Researcher: The target is a cyclin from commelinid plants: MESGSETDEAETAPPRVLAVLTQVLERLVARNDRIGPAAERWPEKAEEGWQRRRRDLAAFLGPRPPSISVGKYLERIHRYTGCSPSCFVVGFVYIDRAVHRNPGSLVVSLNVHRLILTSVLIASKVLDDMHHNNAFFARVGGVSNIELNRLELELLFLLDFRVMVSSRVFESYCLHLEKKMMWSMTNQKITRAIFDDPQDNEAKGSVNGSRQSSLSPPHHSID

The starting minibinder has 64 residues: VEAYKEMHRRWIKYLRKSLAKYAKEHPGDTAKIEEMRRKTDTAERILDRIVAGEIDPFDVNQKD

Predicted starting complex, target first:
């Protein structure tokens, strides 16, 4: 019964890119939170540049992991700022670049929300002529305007002010995210097929025959 | 190519606005102000060369 529910369910579903980014970021955070005690293994290095750090992710640390999940946070930002899916992809590129440029910097539950908010803010300013200001993003993200202004500068310095993302790099990250989405969708379909009655009306004769290729390490920060 | 030039112009505008704001709020931090100025000037020169056809915008990162 495709007509009875098509509109309501579609309106409440987040854009696909947000689901993939949620999956990627949540897995990364979960892994890094277990390694996070490694940050404790160099406390003297952290103390040496702690409050005035300009080149690591310490500036993005909150006092506690926020109660809102990464997925809900991404949806909230998208819903209230209206940023295109492109802003979220570019924001992910920024986070990936920041980690790459700063060895030992990890995306963890204590910093991921602030990293997301700040990255999408900067991406919106680069990609869109009409973008919301810092005060609006700060309100959406649950931080003070003063804090977000500081985080913006911190991220710019971490990126060495290289916030341009060429169409080539953008497409590379989109392909990478598409592969992860297809892999996830394949696993979901297999699970549903095991527990659900077969329904061939939706087969459309495309997706299930593709065998995804399962390339694990796709393009990373190629540019 | 024209879309990339437009994004680059937005980036330069954003950099100059950020520099002006930072310089007003932190006038004594001349080292960071100068660094931001140098980065902004570099971005402008790269765009000028792209507009002049001297470099390919899709290959700009490969030269550096």
């Amino acid at each position: 019964m495709e007509s009875g529910s098509e509109t309501d369910e579609a309106e409440t579903a987040p854009p696909r890119v947000l689901a993939v980014l949620t999956q990627v970021l949540e897995r990364l955070v979960a892994r890094n939170d277990r390694i996070g005690p490694a940050a404790e293994r160099w406390p003297e290095k952290a103390e040496e540049g702690w409050q005035r750090r300009r080149r690591d992710l310490a500036a993005f640390l909150g006092p506690r992991p926020p109660s809102i999940s990464v997925g809900k946070y991404l949806e909230r930002i998208h819903r209230y700022t209206g940023c295109s899916p492109s802003c979220f992809v570019v924001g992910f590129v920024y986070i990936d670049r920041a980690v790459h440029r700063n060895p030992g910097s990890l995306v963890v539950s204590l910093n991921v929300h602030r990293l997301i908010l700040t990255s999408v803010l900067i991406a919106s300013k680069v990609l869109d002529d009409m973008h919301h200001n810092n005060a609006f993003f700060a309100r959406v993200g649950g931080v003070s305007n003063i804090e977000l202004n500081r985080l913006e500068l911190e991220l710019l310095f971490l990126l060495d002010f290289r916030v341009m993302v060429s169409s080539r790099v953008f497409e590379s990250y989109c392909l990478h995210l598409e592969k992860k989405m297809m892999w996830s969708m394949t696993n979901q379909k297999i699970t549903r097929a095991i527990f659900d009655d077969p329904q061939d009306n939706e087969a459309k004769g495309s997706v299930n025959g593709s065998r995804q290729s399962s390339l694990s390490p796709p393009h990373h920060s190629i540019d | 190519v024209e879309a990339y030039k437009e994004m680059h112009r937005r980036w330069i505008k954003y950099l100059r606005k950020s520099l002006a704001k930072y310089a007003k709020e932190h006038p004594g931090d001349t080292a960071k102000i100068e660094e931001m100025r140098r980065k902004t000037d570099t971005a402008e020169r790269i765009l000028d060369r792209i507009v002049a056809g001297e470099i390919d915008p899709f290959d700009v990162n490969q030269k550096d």

Where does it sit?

Modeller: Its two helices cover a hydrophobic patch including the target's Leu156, Phe157, Phe161 and Met164, bordered by acidic Asp129, Glu152 and Asp160. These structures and binding effects, however plausible, are computed rather than measured.

Researcher: Change the binder's histidine 8 to valine and lysine 21 to serine. His8 touches the target's Met164; Lys21 has no steady partner. Is this mutant predicted to bind more strongly?

Modeller: No, about as well, so the start remains the parent. In a different pose, Val8 meets the target's Phe161, perhaps trading one contact for another.

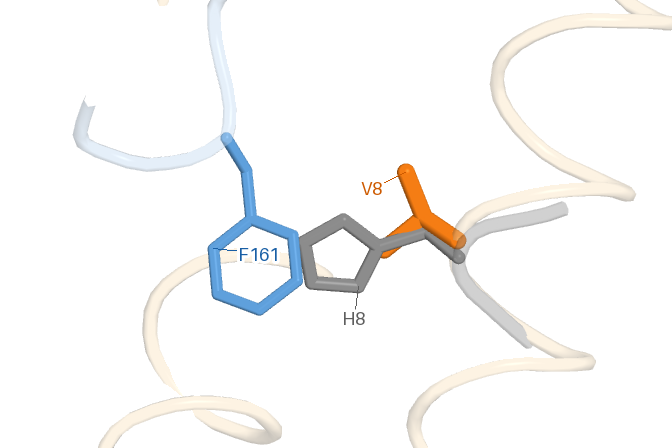
Histidine 8 to valine near the target's Phe161, with the old side chain gray, the new orange and target residues blue. These views use one predicted model apiece and draw its polar contacts as dashes; some don't hold up in repeat predictions, and the text doesn't count them.

Researcher: Binder Asn61 grazes the target's Arg162. Is asparagine 61 to glutamate expected to increase affinity?

Modeller: No change is expected, and the parent stays. Glu61 hydrogen-bonds to the target's Ser166, but lost packing at binder His8 and Tyr22 may offset that.

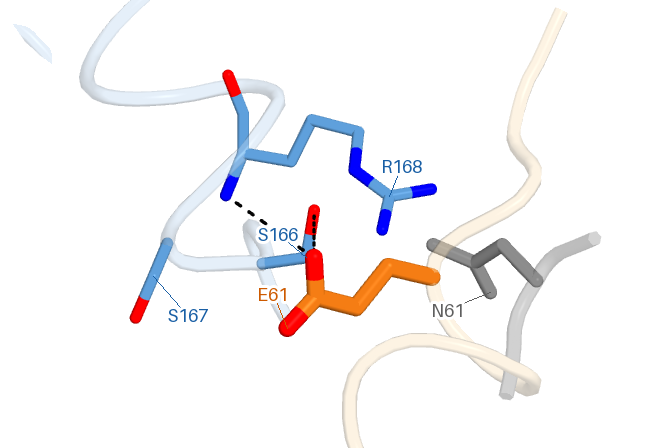
Asparagine 61 to glutamate, with the target's Ser166, Ser167 and Arg168.

Researcher: Binder Tyr4 rests against the target's Met164 and Ser166. Does tyrosine 4 to aspartate make a stronger or weaker binder?

Modeller: A stronger one in the prediction, and it becomes the parent. Asp4 only brushes the target's Met164 and Ser167, but the pose shifts, so removing the ring may let the helix settle better.

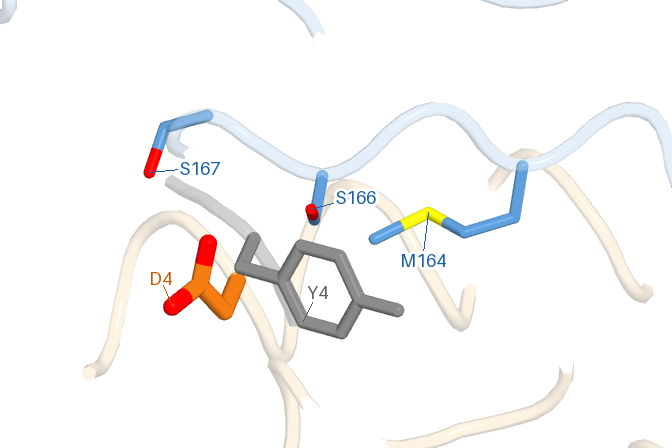
Tyrosine 4 to aspartate, with the target's Met164, Ser166 and Ser167.

Researcher: Binder Asp64 forms a salt bridge with the target's Arg162. Would aspartate 64 to glutamine loosen the grip?

Modeller: No, the modelled grip holds, and the parent stays. Gln64 finds no lasting partner, suggesting this terminal bridge contributes little.

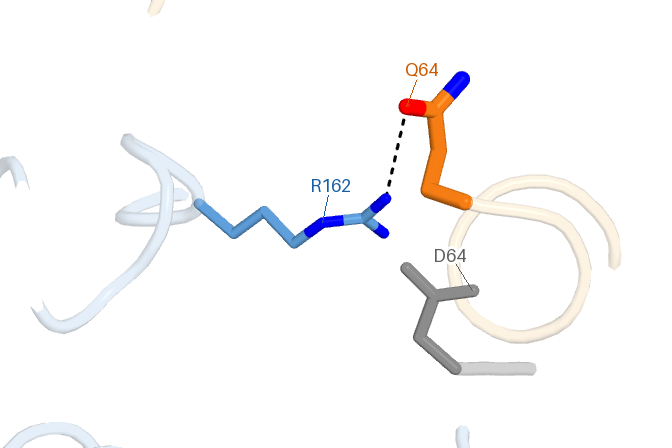
Aspartate 64 to glutamine, with the target's Arg162.

Researcher: Binder Asp4 skims the target's Met164 and Ser167, Lys21 now hydrogen-bonds to its Asn149, and Phe58 leans on its Arg168. Do aspartate 4 to valine, lysine 21 to glutamate and phenylalanine 58 to tyrosine together raise, lower or preserve binding?

Modeller: They lower predicted binding sharply and are dropped. No reliable pose emerges, so contacts cannot explain the loss or single out an edit.

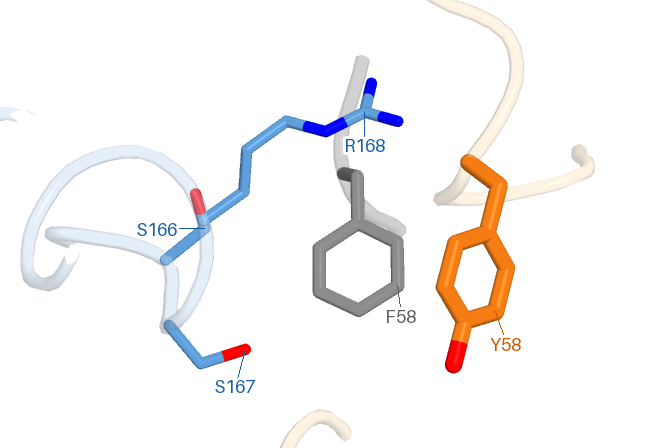
Phenylalanine 58 to tyrosine, overlaid on the parent's pose by the target's Ser166, Ser167 and Arg168.

Researcher: Binder Trp11 hydrogen-bonds to the target's Phe161 backbone and lies against its Val163 and Met164. Does tryptophan 11 to serine give a stronger binder?

Modeller: Yes, far stronger by prediction, and it becomes the parent. Ser11 still touches Met164, while binder Asp4 gains packing with Met164 and binder Leu15 with Val163. The bulky indole probably kept the helix from seating closely.

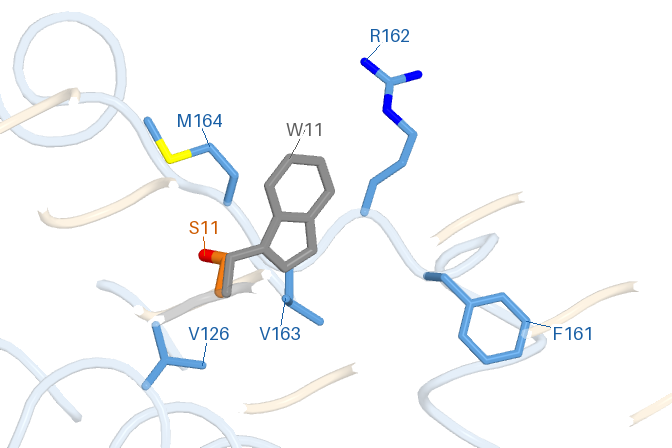
Tryptophan 11 to serine, with the target's Phe161, Val163 and Met164.

Researcher: Binder Met7 contacts the target's Leu127 and Met164, Phe58 its Arg168, and Asn61, faintly, its Arg162. Should methionine 7 to isoleucine, phenylalanine 58 to glycine and asparagine 61 to aspartate increase affinity?

Modeller: No change is expected; the parent stands. Ile7 keeps the same partners, Gly58 makes only glancing contact, and Asp61 reaches the target's Val169, possibly compensating for the missing ring.

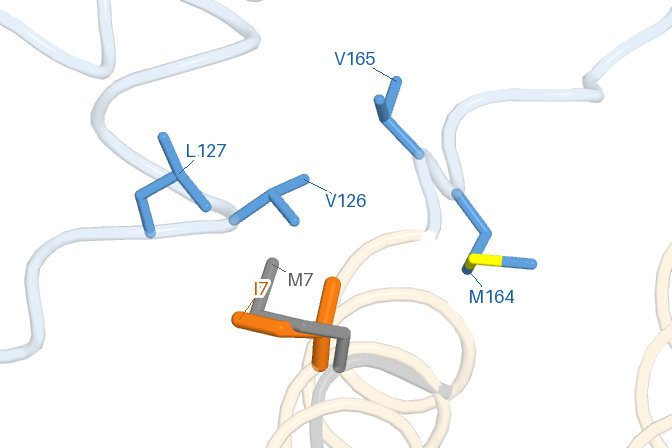
Methionine 7 to isoleucine, with the target's Leu127 and Met164.

Researcher: Binder Leu15 sits on the target's Phe161 and Val163, and Ser18 just reaches its Leu156. With leucine 15 to tyrosine and serine 18 to valine, is the mutant stronger or weaker?

Modeller: Stronger, as modelled, and both edits carry forward. Tyr15 adds backbone hydrogen bonds to Phe161 and Val163, and both new residues press against Leu156. Covering that leucine plausibly helps, though neither edit is isolated.

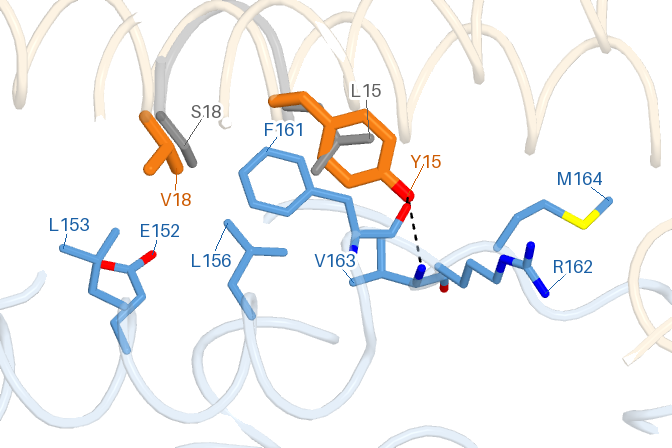
Leucine 15 to tyrosine and serine 18 to valine, with the target's Leu156, Phe161 and Val163.

Researcher: Binder Gln62 lacks a steady target contact. Would glutamine 62 to proline cost any grip?

Modeller: No, the predicted grip is similar, so the parent remains. Pro62 grazes the target's Arg162, probably too lightly to matter.

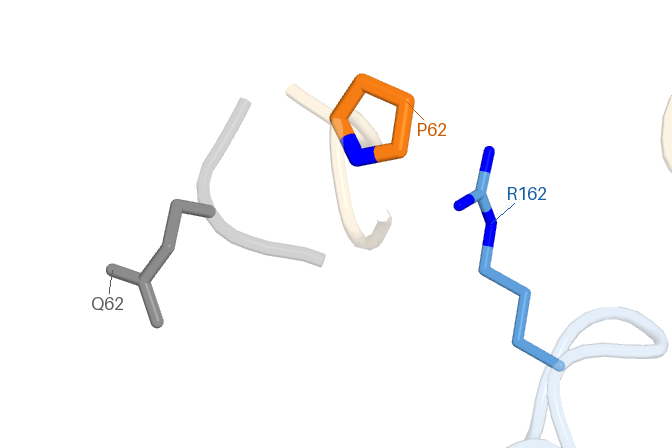
Glutamine 62 to proline, with the target's Arg162.

Researcher: Binder Phe58 now lies on the target's Arg168 and Val169. Does phenylalanine 58 to tryptophan raise, lower or preserve binding?

Modeller: It preserves computed binding and is not kept. Trp58 retains only Arg168, so a larger ring seems to offer nothing extra.

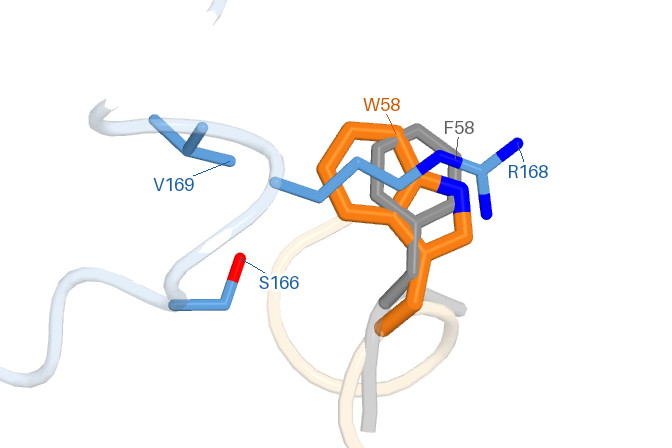
Phenylalanine 58 to tryptophan, with the target's Arg168 and Val169.

Researcher: Binder Tyr15 engages the target's Leu156, Phe161 and Val163, Glu35 touches its Phe157, and Asp64 brushes its Arg101 and Arg162. Do tyrosine 15 to leucine, glutamate 35 to leucine and aspartate 64 to tyrosine give a stronger binder?

Modeller: No, it is predicted to bind about as well, leaving the parent unchanged. Leu35 keeps Phe157, and Tyr64's backbone hydrogen-bonds to Arg162. Leu15 loses tyrosine's hydrogen bonds, which may be dispensable or compensated for.

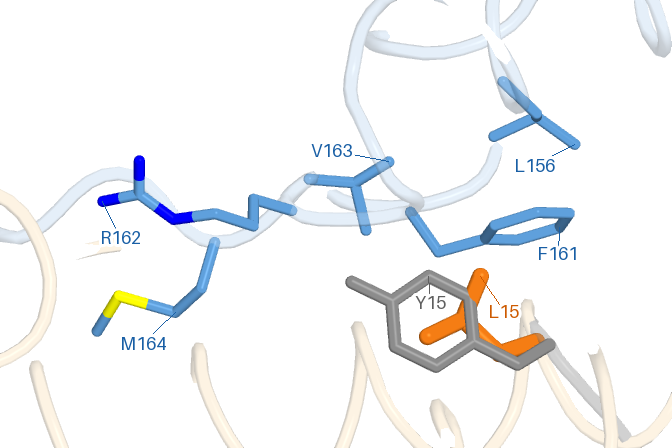
Tyrosine 15 to leucine, with the target's Leu156, Phe161 and Val163.

Researcher: Take valine 1 to serine, tyrosine 15 to leucine and threonine 42 to arginine. Binder Tyr15 has those same partners, while Val1 and Thr42 have no steady ones. Is affinity expected to increase?

Modeller: Yes, an increase is expected, making this the parent. Ser1 skims the target's Ser167, and Leu15 keeps Phe161 and Val163. Arg42 forms a salt bridge with the target's Asp160 and hydrogen-bonds to its backbone. That pairing may outweigh repulsion from the target's nearby Arg162, but the edits cannot be credited separately.

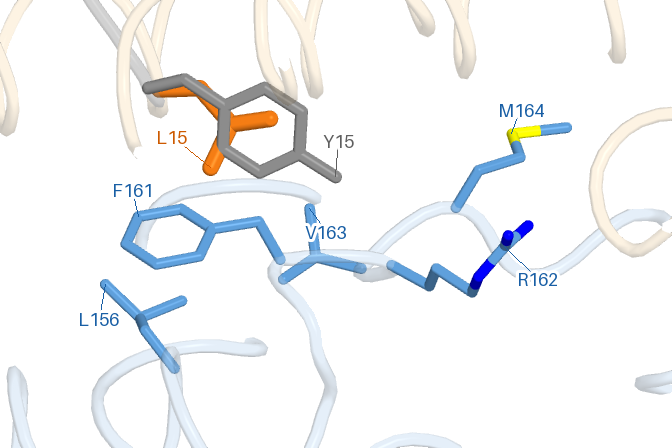
Tyrosine 15 to leucine, beside the target's Leu156, Phe161 and Val163.

Researcher: Binder Leu47 makes no lasting target contact. Is the leucine 47 to glycine mutant stronger or weaker than the parent?

Modeller: Stronger in the model, and it is kept. Gly47 hardly reaches the target's Met164, which explains little. Removing bulk may let the helices repack: binder Ser11 gains the target's Val163 and Leu15 its Leu156, although binder Asp4 and Met7 lose Met164.

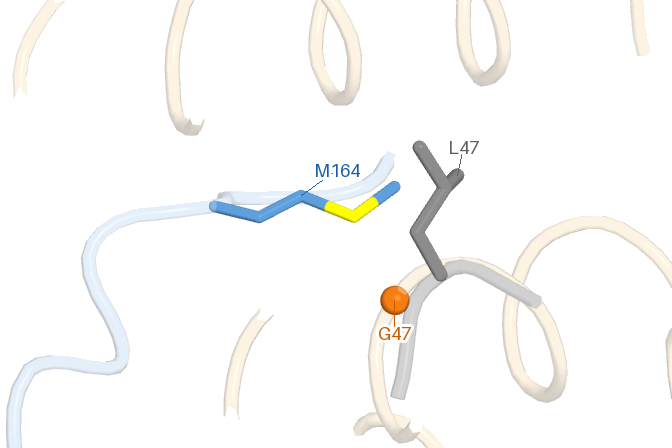
Leucine 47 to glycine, with the target's Met164.

Researcher: Binder Leu15 now nestles among the target's Leu156, Phe161 and Val163. Would leucine 15 to tryptophan weaken the grip?

Modeller: No, the computed grip is about the same, and leucine stays. Trp15 holds Phe161 and Val163 but loses Leu156, suggesting leucine is already large enough.

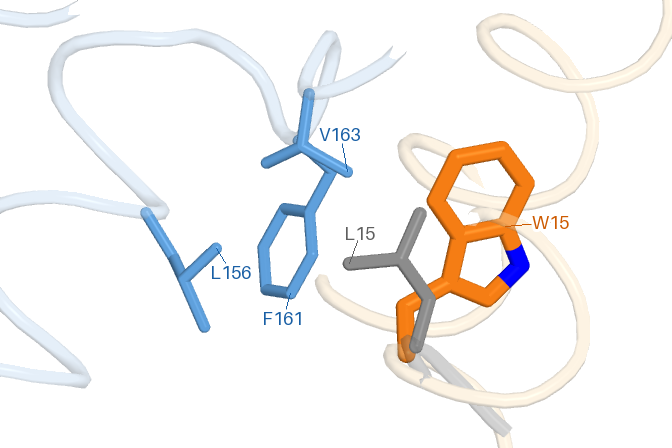
Leucine 15 to tryptophan, with the target's Leu156, Phe161 and Val163.

Researcher: Binder His8 touches the target's Met164, while Lys39 lies across its Phe157 and Phe161 and pairs with its Asp160. Do histidine 8 to leucine and lysine 39 to glutamine raise, lower or preserve binding?

Modeller: They lower predicted binding and are dropped. Leu8 keeps Met164, but neutral Gln39 retains only Phe161. Losing the salt bridge is a likely cause, though Leu8 may contribute.

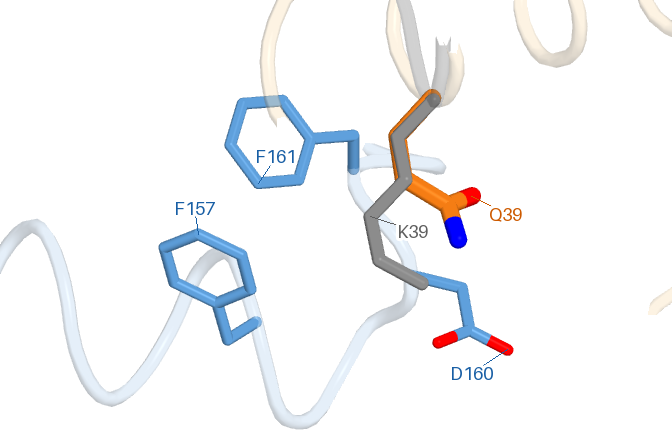
Lysine 39 to glutamine, with the target's Phe157, Asp160 and Phe161.

Researcher: Which design is best overall?

Modeller: The one carrying Ser1, Asp4, Ser11, Val18, Arg42 and Gly47, with a confidently modelled interface and far better predicted binding than the start: SEADKEMHRRSIKYLRKVLAKYAKEHPGDTAKIEEMRRKTDRAERIGDRIVAGEIDPFDVNQKD

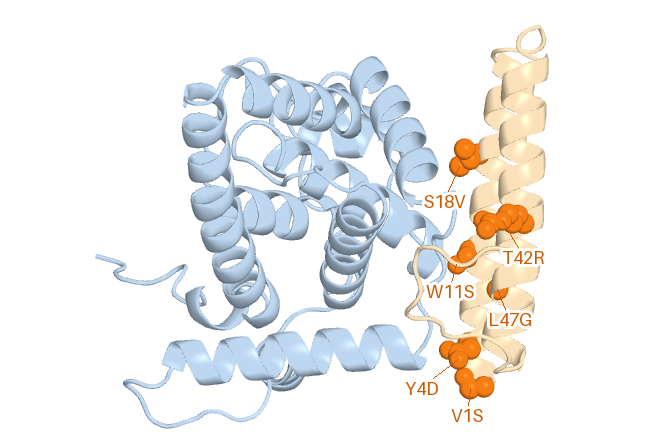
The final complex, with the target pale blue, the binder pale orange and side chains differing from the start as orange spheres.

Researcher: What does this target want from a binder?

Modeller: The predictions favor hydrophobic binder residues at 15, 18 and 36 over the target's Leu156, Phe157, Phe161 and Val163. Binder Tyr14, never varied, covers the target's Ile122 and Val126 and hydrogen-bonds to its Glu152. Positive side chains suit the acidic rim: binder Arg10 by the target's Asp129, and Lys39 and Arg42 by its Asp160.

They also favor small residues at binder positions 11 and 47, and aspartate at 4, which ends up hydrogen-bonded to the target's Ser167. They argue against large rings at 4 and 11 and, less certainly, against removing the charge at 39. Enlarging 15 or 58 to tryptophan brings no predicted gain.